# Refining a minibinder against the bacterial ATP synthase epsilon chain

The starting design is a 70-residue minibinder that lays two helices across strands and loops of the bacterial ATP synthase epsilon chain.

Target: MSNVINFELVSPAAKLVSESMYMVEVPGDDGAFGVAVGHCSLVSSLRAGVVRLHKEQGTSDVREIFIAGGFADVTAESCTILAEEAIDVKDLNKESLEQHLSDLAEDLEMSEETEDKLRVQAKITLTQAKLNAVSA

Starting design: SEEERFKRLEKKYKEYDDFLEELIKDLKDSGDDSEEVKERIEFIEEYQKMFYKIYKRILMNYENYLKSQQ

This is the structural model for those sequences.
Amino acid sequence: MSNVINFELVSPAAKLVSESMYMVEVPGDDGAFGVAVGHCSLVSSLRAGVVRLHKEQGTSDVREIFIAGGFADVTAESCTILAEEAIDVKDLNKESLEQHLSDLAEDLEMSEETEDKLRVQAKITLTQAKLNAVSA
Amino acid sequence: SEEERFKRLEKKYKEYDDFLEELIKDLKDSGDDSEEVKERIEFIEEYQKMFYKIYKRILMNYENYLKSQQ
Repeated sequence: MSNVINFELVSPAAKLVSESMYMVEVPGDDGAFGVAVGHCSLVSSLRAGVVRLHKEQGTSDVREIFIAGGFADVTAESCTILAEEAIDVKDLNKESLEQHLSDLAEDLEMSEETEDKLRVQAKITLTQAKLNAVSA
Repeated sequence: SEEERFKRLEKKYKEYDDFLEELIKDLKDSGDDSEEVKERIEFIEEYQKMFYKIYKRILMNYENYLKSQQ
């Protein structure tokens, strides 16, 4: 029996990952959890955060992918993440995110309707989560 | 509560599914019949099918939870 699971990470824009993994760390709504071969079947909603991919046991080479939220479908042999947005953490640009956050702060101050404020706040929250991921 | 958590998940699913439908419709209405656009539509439709399968499992799990609470 192999010590790997079939892992897929898919967004509406692309399938970012489709390969075997020893273990995957997933940002569940109730806290981060690990998935490896033999995990019980479950479906979990995911918060914005970082998925960490371990290709081999004990590896120091861990691939990190930011997701904006989504769902995880887990079985004993597989894990599929359907993400709303996904980007490799190494592709995030800190300076661009800081500028975007500044622009959004201005947009929030100029908003007057409650629905507009909520939309802008959600974008601020997402941009801050990306900044947190790249600054870790 | 489990009920509030389920309602939040249901709302999240429906809002995002509506967004995906709008995106597909806009691509189909664009007048661009290139293979690139056709492949884009097909990819989003496959994503939508996977998303629906996950939602069905969420529904089933919630229904089983309710039965266990009677």

Helix 2 supplies most of the interface, running from target P12 past L82 and F71 to V43 and D73. Helix 1 lies alongside, reaching target S45, F71, E84 and P12. All structures and binding effects here are computed, and none has been tested experimentally.

Each candidate mutates the best design so far. Residues belong to the binder unless introduced as the target's.

## K12→N/R57→K

K12 forms a salt bridge with target E84, and R57 with target D73. What happens with asparagine and lysine in their places?

Result: Predicted binding hardly changes, so the starting design stays. N12 has no lasting contact, while K57 preserves its salt bridge. The bridge from position 12 appears dispensable.

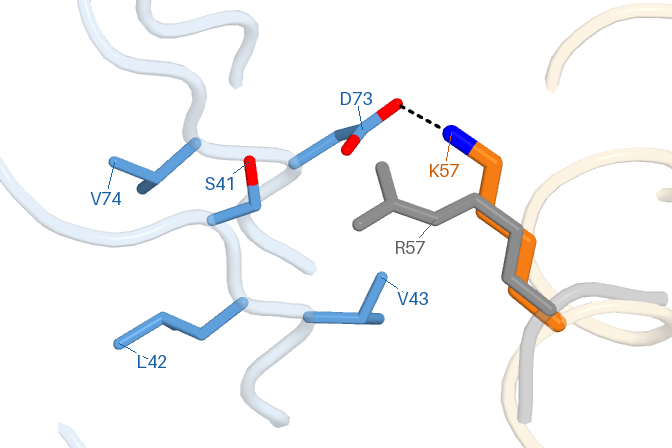
R57→K near target V43 and D73, with the old side chain gray, the new one orange and target residues blue. Dashes in these pictures mark polar contacts in a single prediction; the text goes by what most predictions agree on, which may be fewer bonds.

## I58→A/N61→L

I58 rests against target V43 and F71, while N61 has no regular partner. What if the first shrinks to alanine and the second becomes leucine?

Result: The pair is predicted to boost binding greatly and is carried forward. A58 still meets target V43, L61 reaches target L42, and R5 gains a hydrogen bond to the backbone of target V43. Extending the nonpolar interface may explain the gain, though neither mutation is tested alone.

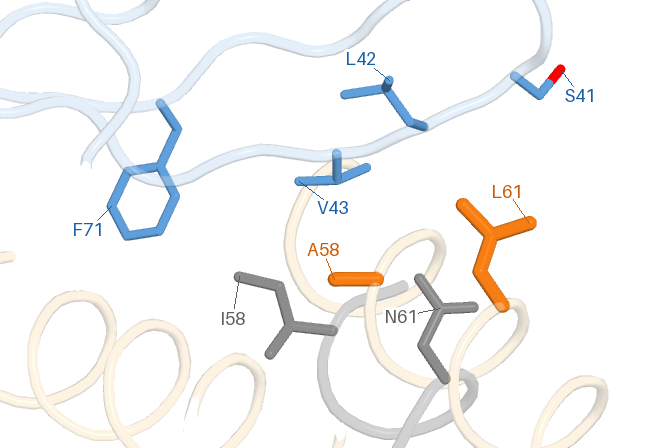
I58→A/N61→L beside target L42, V43 and F71.

## F51→E/I54→Y

F51 lies against target F71 and L82, and I54 against target D73 and L82. How do glutamate and tyrosine fare here?

Result: They are expected to hurt binding badly and are dropped. Both keep those neighbors, and Y54 adds target T80. Burying a charge against nonpolar side chains is probably costly, and tyrosine's bulk may contribute.

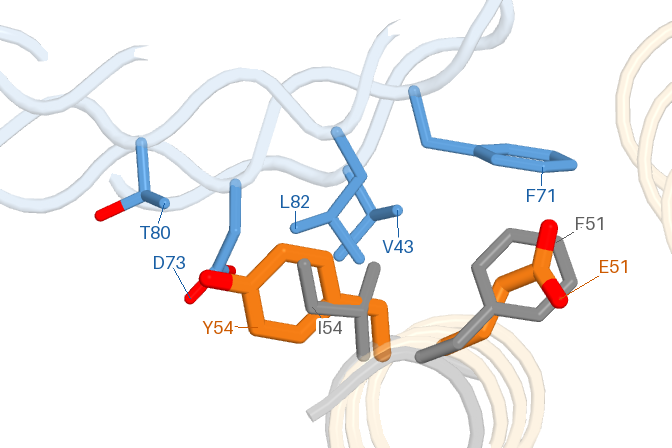
F51→E/I54→Y among target F71, D73, T80 and L82.

## F43→Y/Y47→R

F43 covers target P12, A13 and A14. Y47 contacts target V10, S11, P12 and L82 and hydrogen-bonds to the backbone of target A83. What do tyrosine and arginine do instead?

Result: This candidate is predicted to diminish binding sharply and is set aside. Y43 adds hydrogen bonds to the target backbone, but R47 retains only target V10. A charge at this largely nonpolar site is a plausible cause.

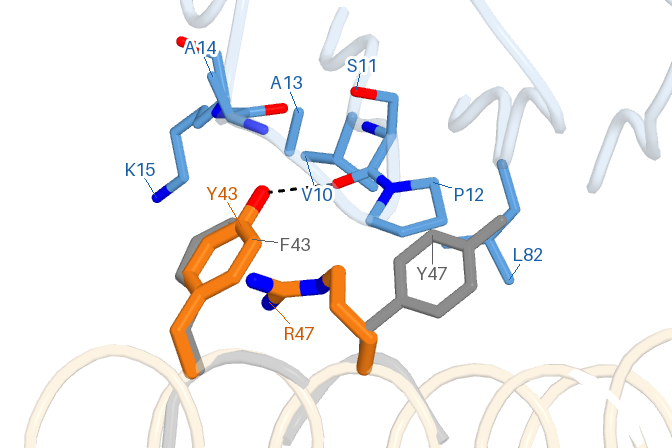
F43→Y/Y47→R with target V10 through K15 and L82.

## Y13→L/F51→L

Y13 only grazes target F71, while F51 contacts target F71 and L82. What if both become leucine?

Result: The change is expected to help binding, and both mutations are kept. L13 settles against target F71, L51 retains both partners, and L9 gains target S45. Leucines may fit around the target's ring more easily than aromatics do.

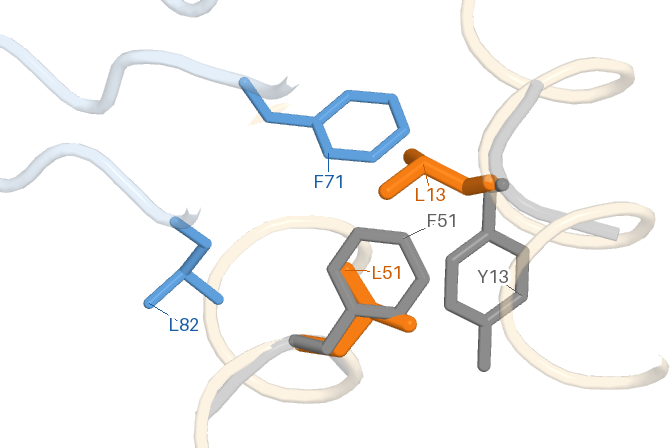
Y13→L/F51→L beside target F71 and L82.

## F43→H/L61→N

F43 sits on target P12 through A14, and L61 on target S41 and L42. What follows from the more polar histidine and asparagine?

Result: Together they are predicted to diminish binding, so neither is kept. H43 adds hydrogen bonds to the target backbone, but N61 only brushes target L42 and V43. Lost leucine packing or the cost of burying histidine could be responsible.

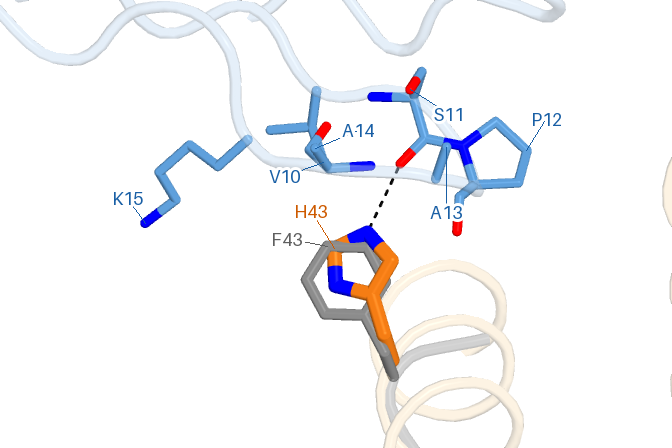
F43→H alongside target V10 through K15.

## F43→H/R57→E

R57 pairs with target D73 and hydrogen-bonds to the backbone of target V74. What if it becomes glutamate while F43, over target P12 through A14, becomes histidine?

Result: The combination is expected to hurt binding and is discarded. H43 again bonds to the target backbone, while E57 puts negative charge beside target D73. Repulsion is a likely cause, although histidine may share the cost.

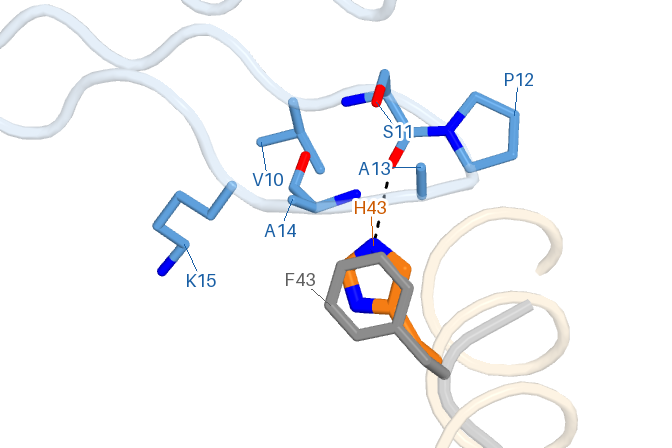
F43→H near target S11, P12, A13 and A14.

## R8→N/F43→V

R8 forms a salt bridge with target D30, and F43 spans target P12 through A14. Does shortening them to asparagine and valine matter?

Result: Expected binding is about the same, and the best design so far stands. The bridge disappears and V43 only skims target P12 and A13, suggesting that neither the bridge nor the ring is essential.

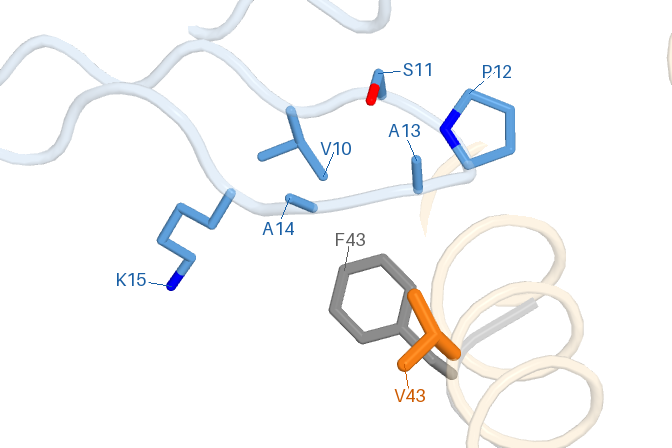
F43→V beside target P12, A13 and A14.

## R8→K/K12→Q

R8 pairs with target D30, while K12 now pairs with target D29 and leans on target F71. What comes of lysine at 8 and glutamine at 12?

Result: Predicted binding holds level, and neither is adopted. Both salt bridges go, but Q12 keeps target F71 and hydrogen-bonds to target S45, which may compensate.

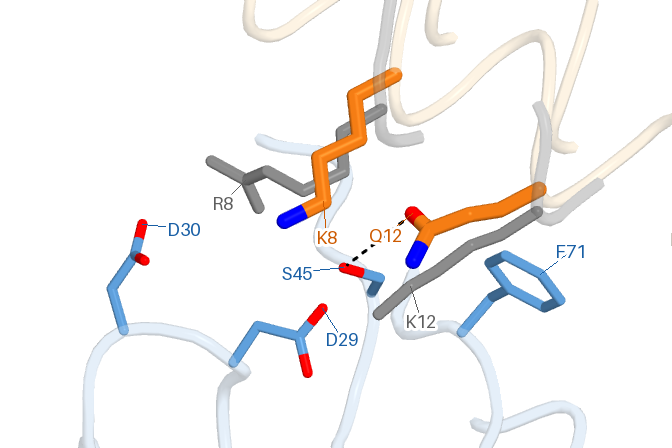
R8→K/K12→Q with target D29, D30, S45 and F71.

## Y16→L/F19→R

Y16 touches target F71 and E84, whereas F19 makes no persistent contact. How does the design respond to leucine and arginine there?

Result: These mutations are predicted to boost binding and join the best design so far. L16 stays against target E84, and R19 forms a salt bridge with it. The new charge pair plausibly helps, though its effect cannot be separated from leucine's.

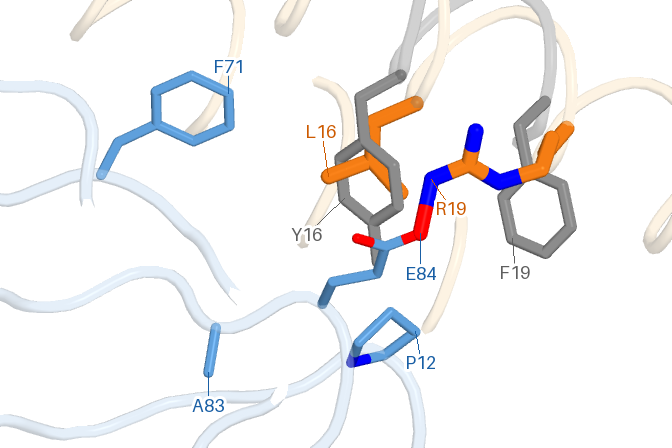
Y16→L/F19→R near target P12, F71 and E84.

## L13→Y/R57→N

L13 contacts target F71, and R57 engages target D73 and V74. What if tyrosine returns at 13 and asparagine takes 57?

Result: Little change in binding is expected, and the pair is left behind. Y13 meets target F71, and N57 hydrogen-bonds to target D73, so a neutral partner may suffice for that aspartate.

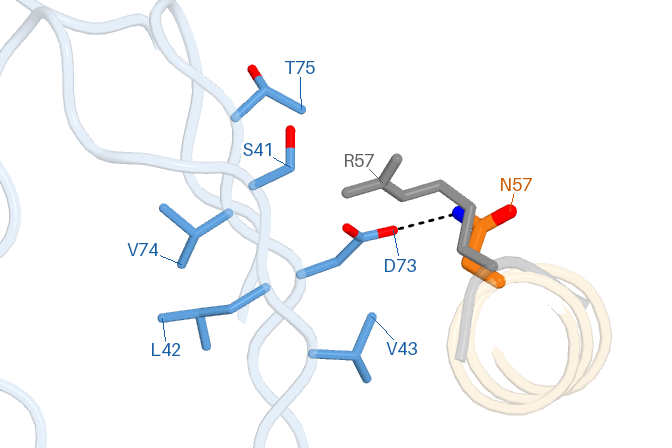
R57→N near target V43, D73 and V74.

## L13→W/I44→K

L13 rests on target F71, and I44 lightly touches target P12. What do tryptophan and lysine bring?

Result: The predicted effect on binding is neutral, so neither stays. W13 contacts target F71, and K44 hydrogen-bonds to the backbone of target P12. The contacts do not explain why the added bond yields no gain.

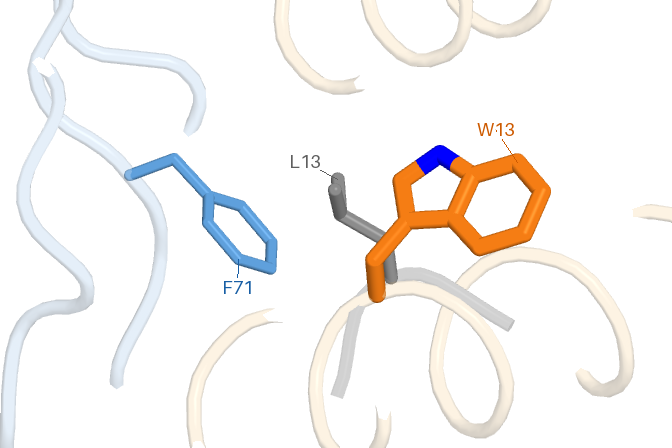
L13→W beside target F71.

## R8→Y/R57→H

R8 now forms salt bridges with target D29 and D30, as R57 does with target D73. What if tyrosine and histidine replace them?

Result: Binding is predicted to stay similar, and the arginines remain. Y8 makes only glancing contact, while H57 hydrogen-bonds to target D73 and touches target V43. Again, these salt bridges seem replaceable.

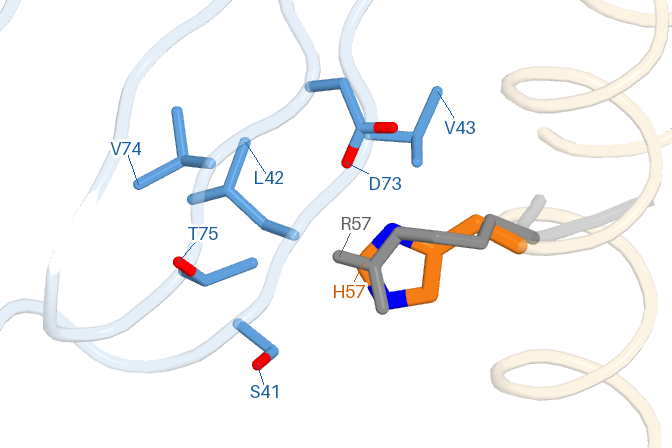
R57→H with target V43, D73 and V74.

## Y47→V/M50→L

Y47 reaches target V10 through P12, L82 and A83, while M50 touches target V10 and L82. How do valine and leucine compare?

Result: They are expected neither to help nor to hurt binding appreciably, and are not retained. V47 keeps only target L82, but L50 adds target T80 and L16 gains target F71 and L82. This repacking may offset the lost tyrosine contacts.

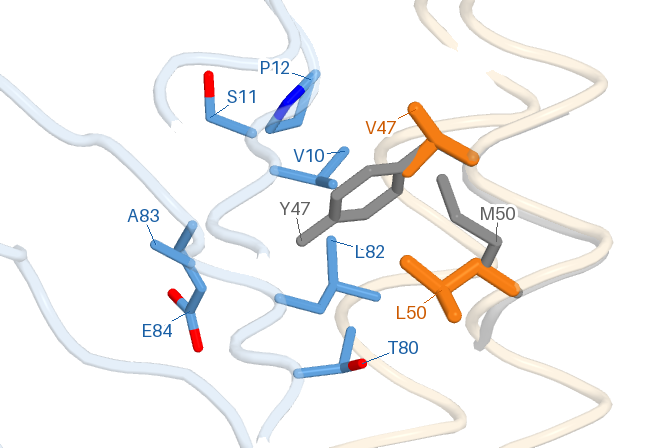
Y47→V/M50→L among target V10, P12, T80 and L82.

## R8→K/L13→F

R8 pairs with target D29 and D30, and L13 adjoins target F71. What difference do lysine and phenylalanine make?

Result: Predicted binding barely moves, leaving the best design so far in place. K8 loses the salt bridges, and F13 still contacts target F71. Position 13 apparently accepts several large hydrophobic side chains.

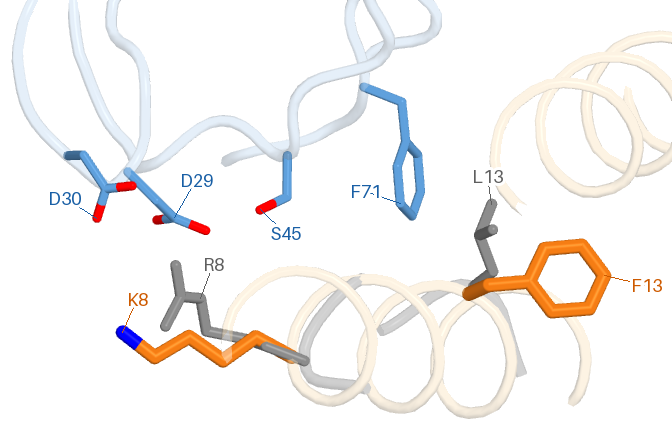
R8→K/L13→F near target D29, D30 and F71.

## Y47→E/L61→F

Y47 lies across target V10 through P12 and L82, and L61 meets target S41 and L42. What happens with glutamate and phenylalanine?

Result: The pair is predicted to diminish binding greatly and is rejected. F61 adds target V43, but E47 keeps only target P12. Since valine is tolerated at 47 in another candidate, charge is a likelier cause than lost size, though F61 may also matter.

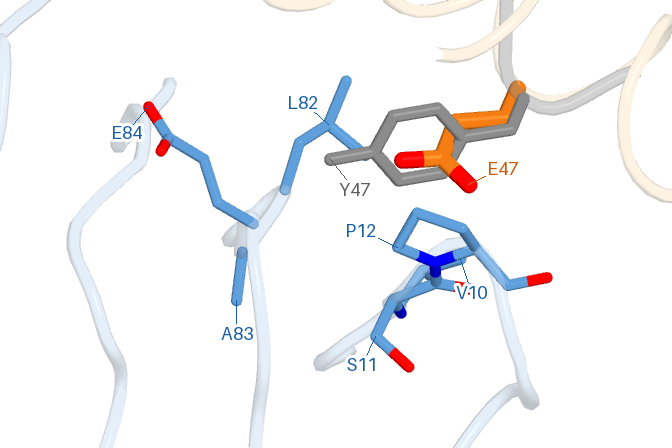
Y47→E among target V10, P12, L82 and A83.

## The final design and what this target wants

The best design overall carries Y13→L/Y16→L/F19→R/F51→L/I58→A/N61→L. Together these mutations are predicted to boost binding greatly over the start, and the interface is modeled with confidence.

Final design: SEEERFKRLEKKLKELDDRLEELIKDLKDSGDDSEEVKERIEFIEEYQKMLYKIYKRALMLYENYLKSQQ

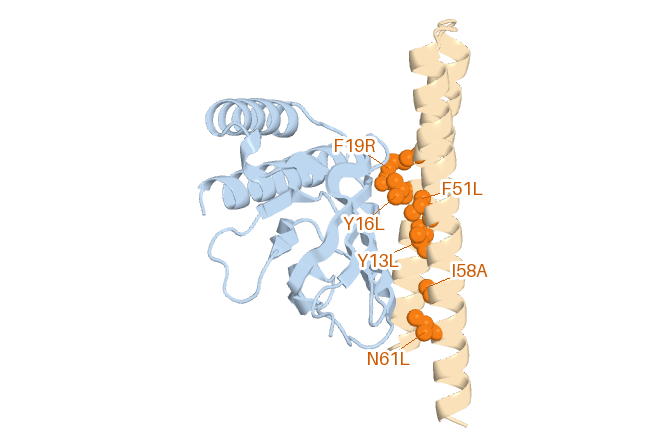
The final complex, with the target pale blue, the binder pale orange and side chains that differ from the start as orange spheres.

The predictions favor a nonpolar core, with L9, L13, M50, L51 and I54 covering the patch around target F71 and L82, and F43 and Y47 around target P12. At one end they favor small A58 together with L61, against target V43 and L42. Near target E84, they favor L16 together with positively charged R19.

Position 57 accepts a positive or neutral hydrogen-bond donor facing target D73, while the charges at 8 and 12 appear optional. Because the mutations come in pairs, individual costs are inferred, but the predictions argue against charge at 47, glutamate at 51 or 57, and polar rings at 43, even when those rings add hydrogen bonds.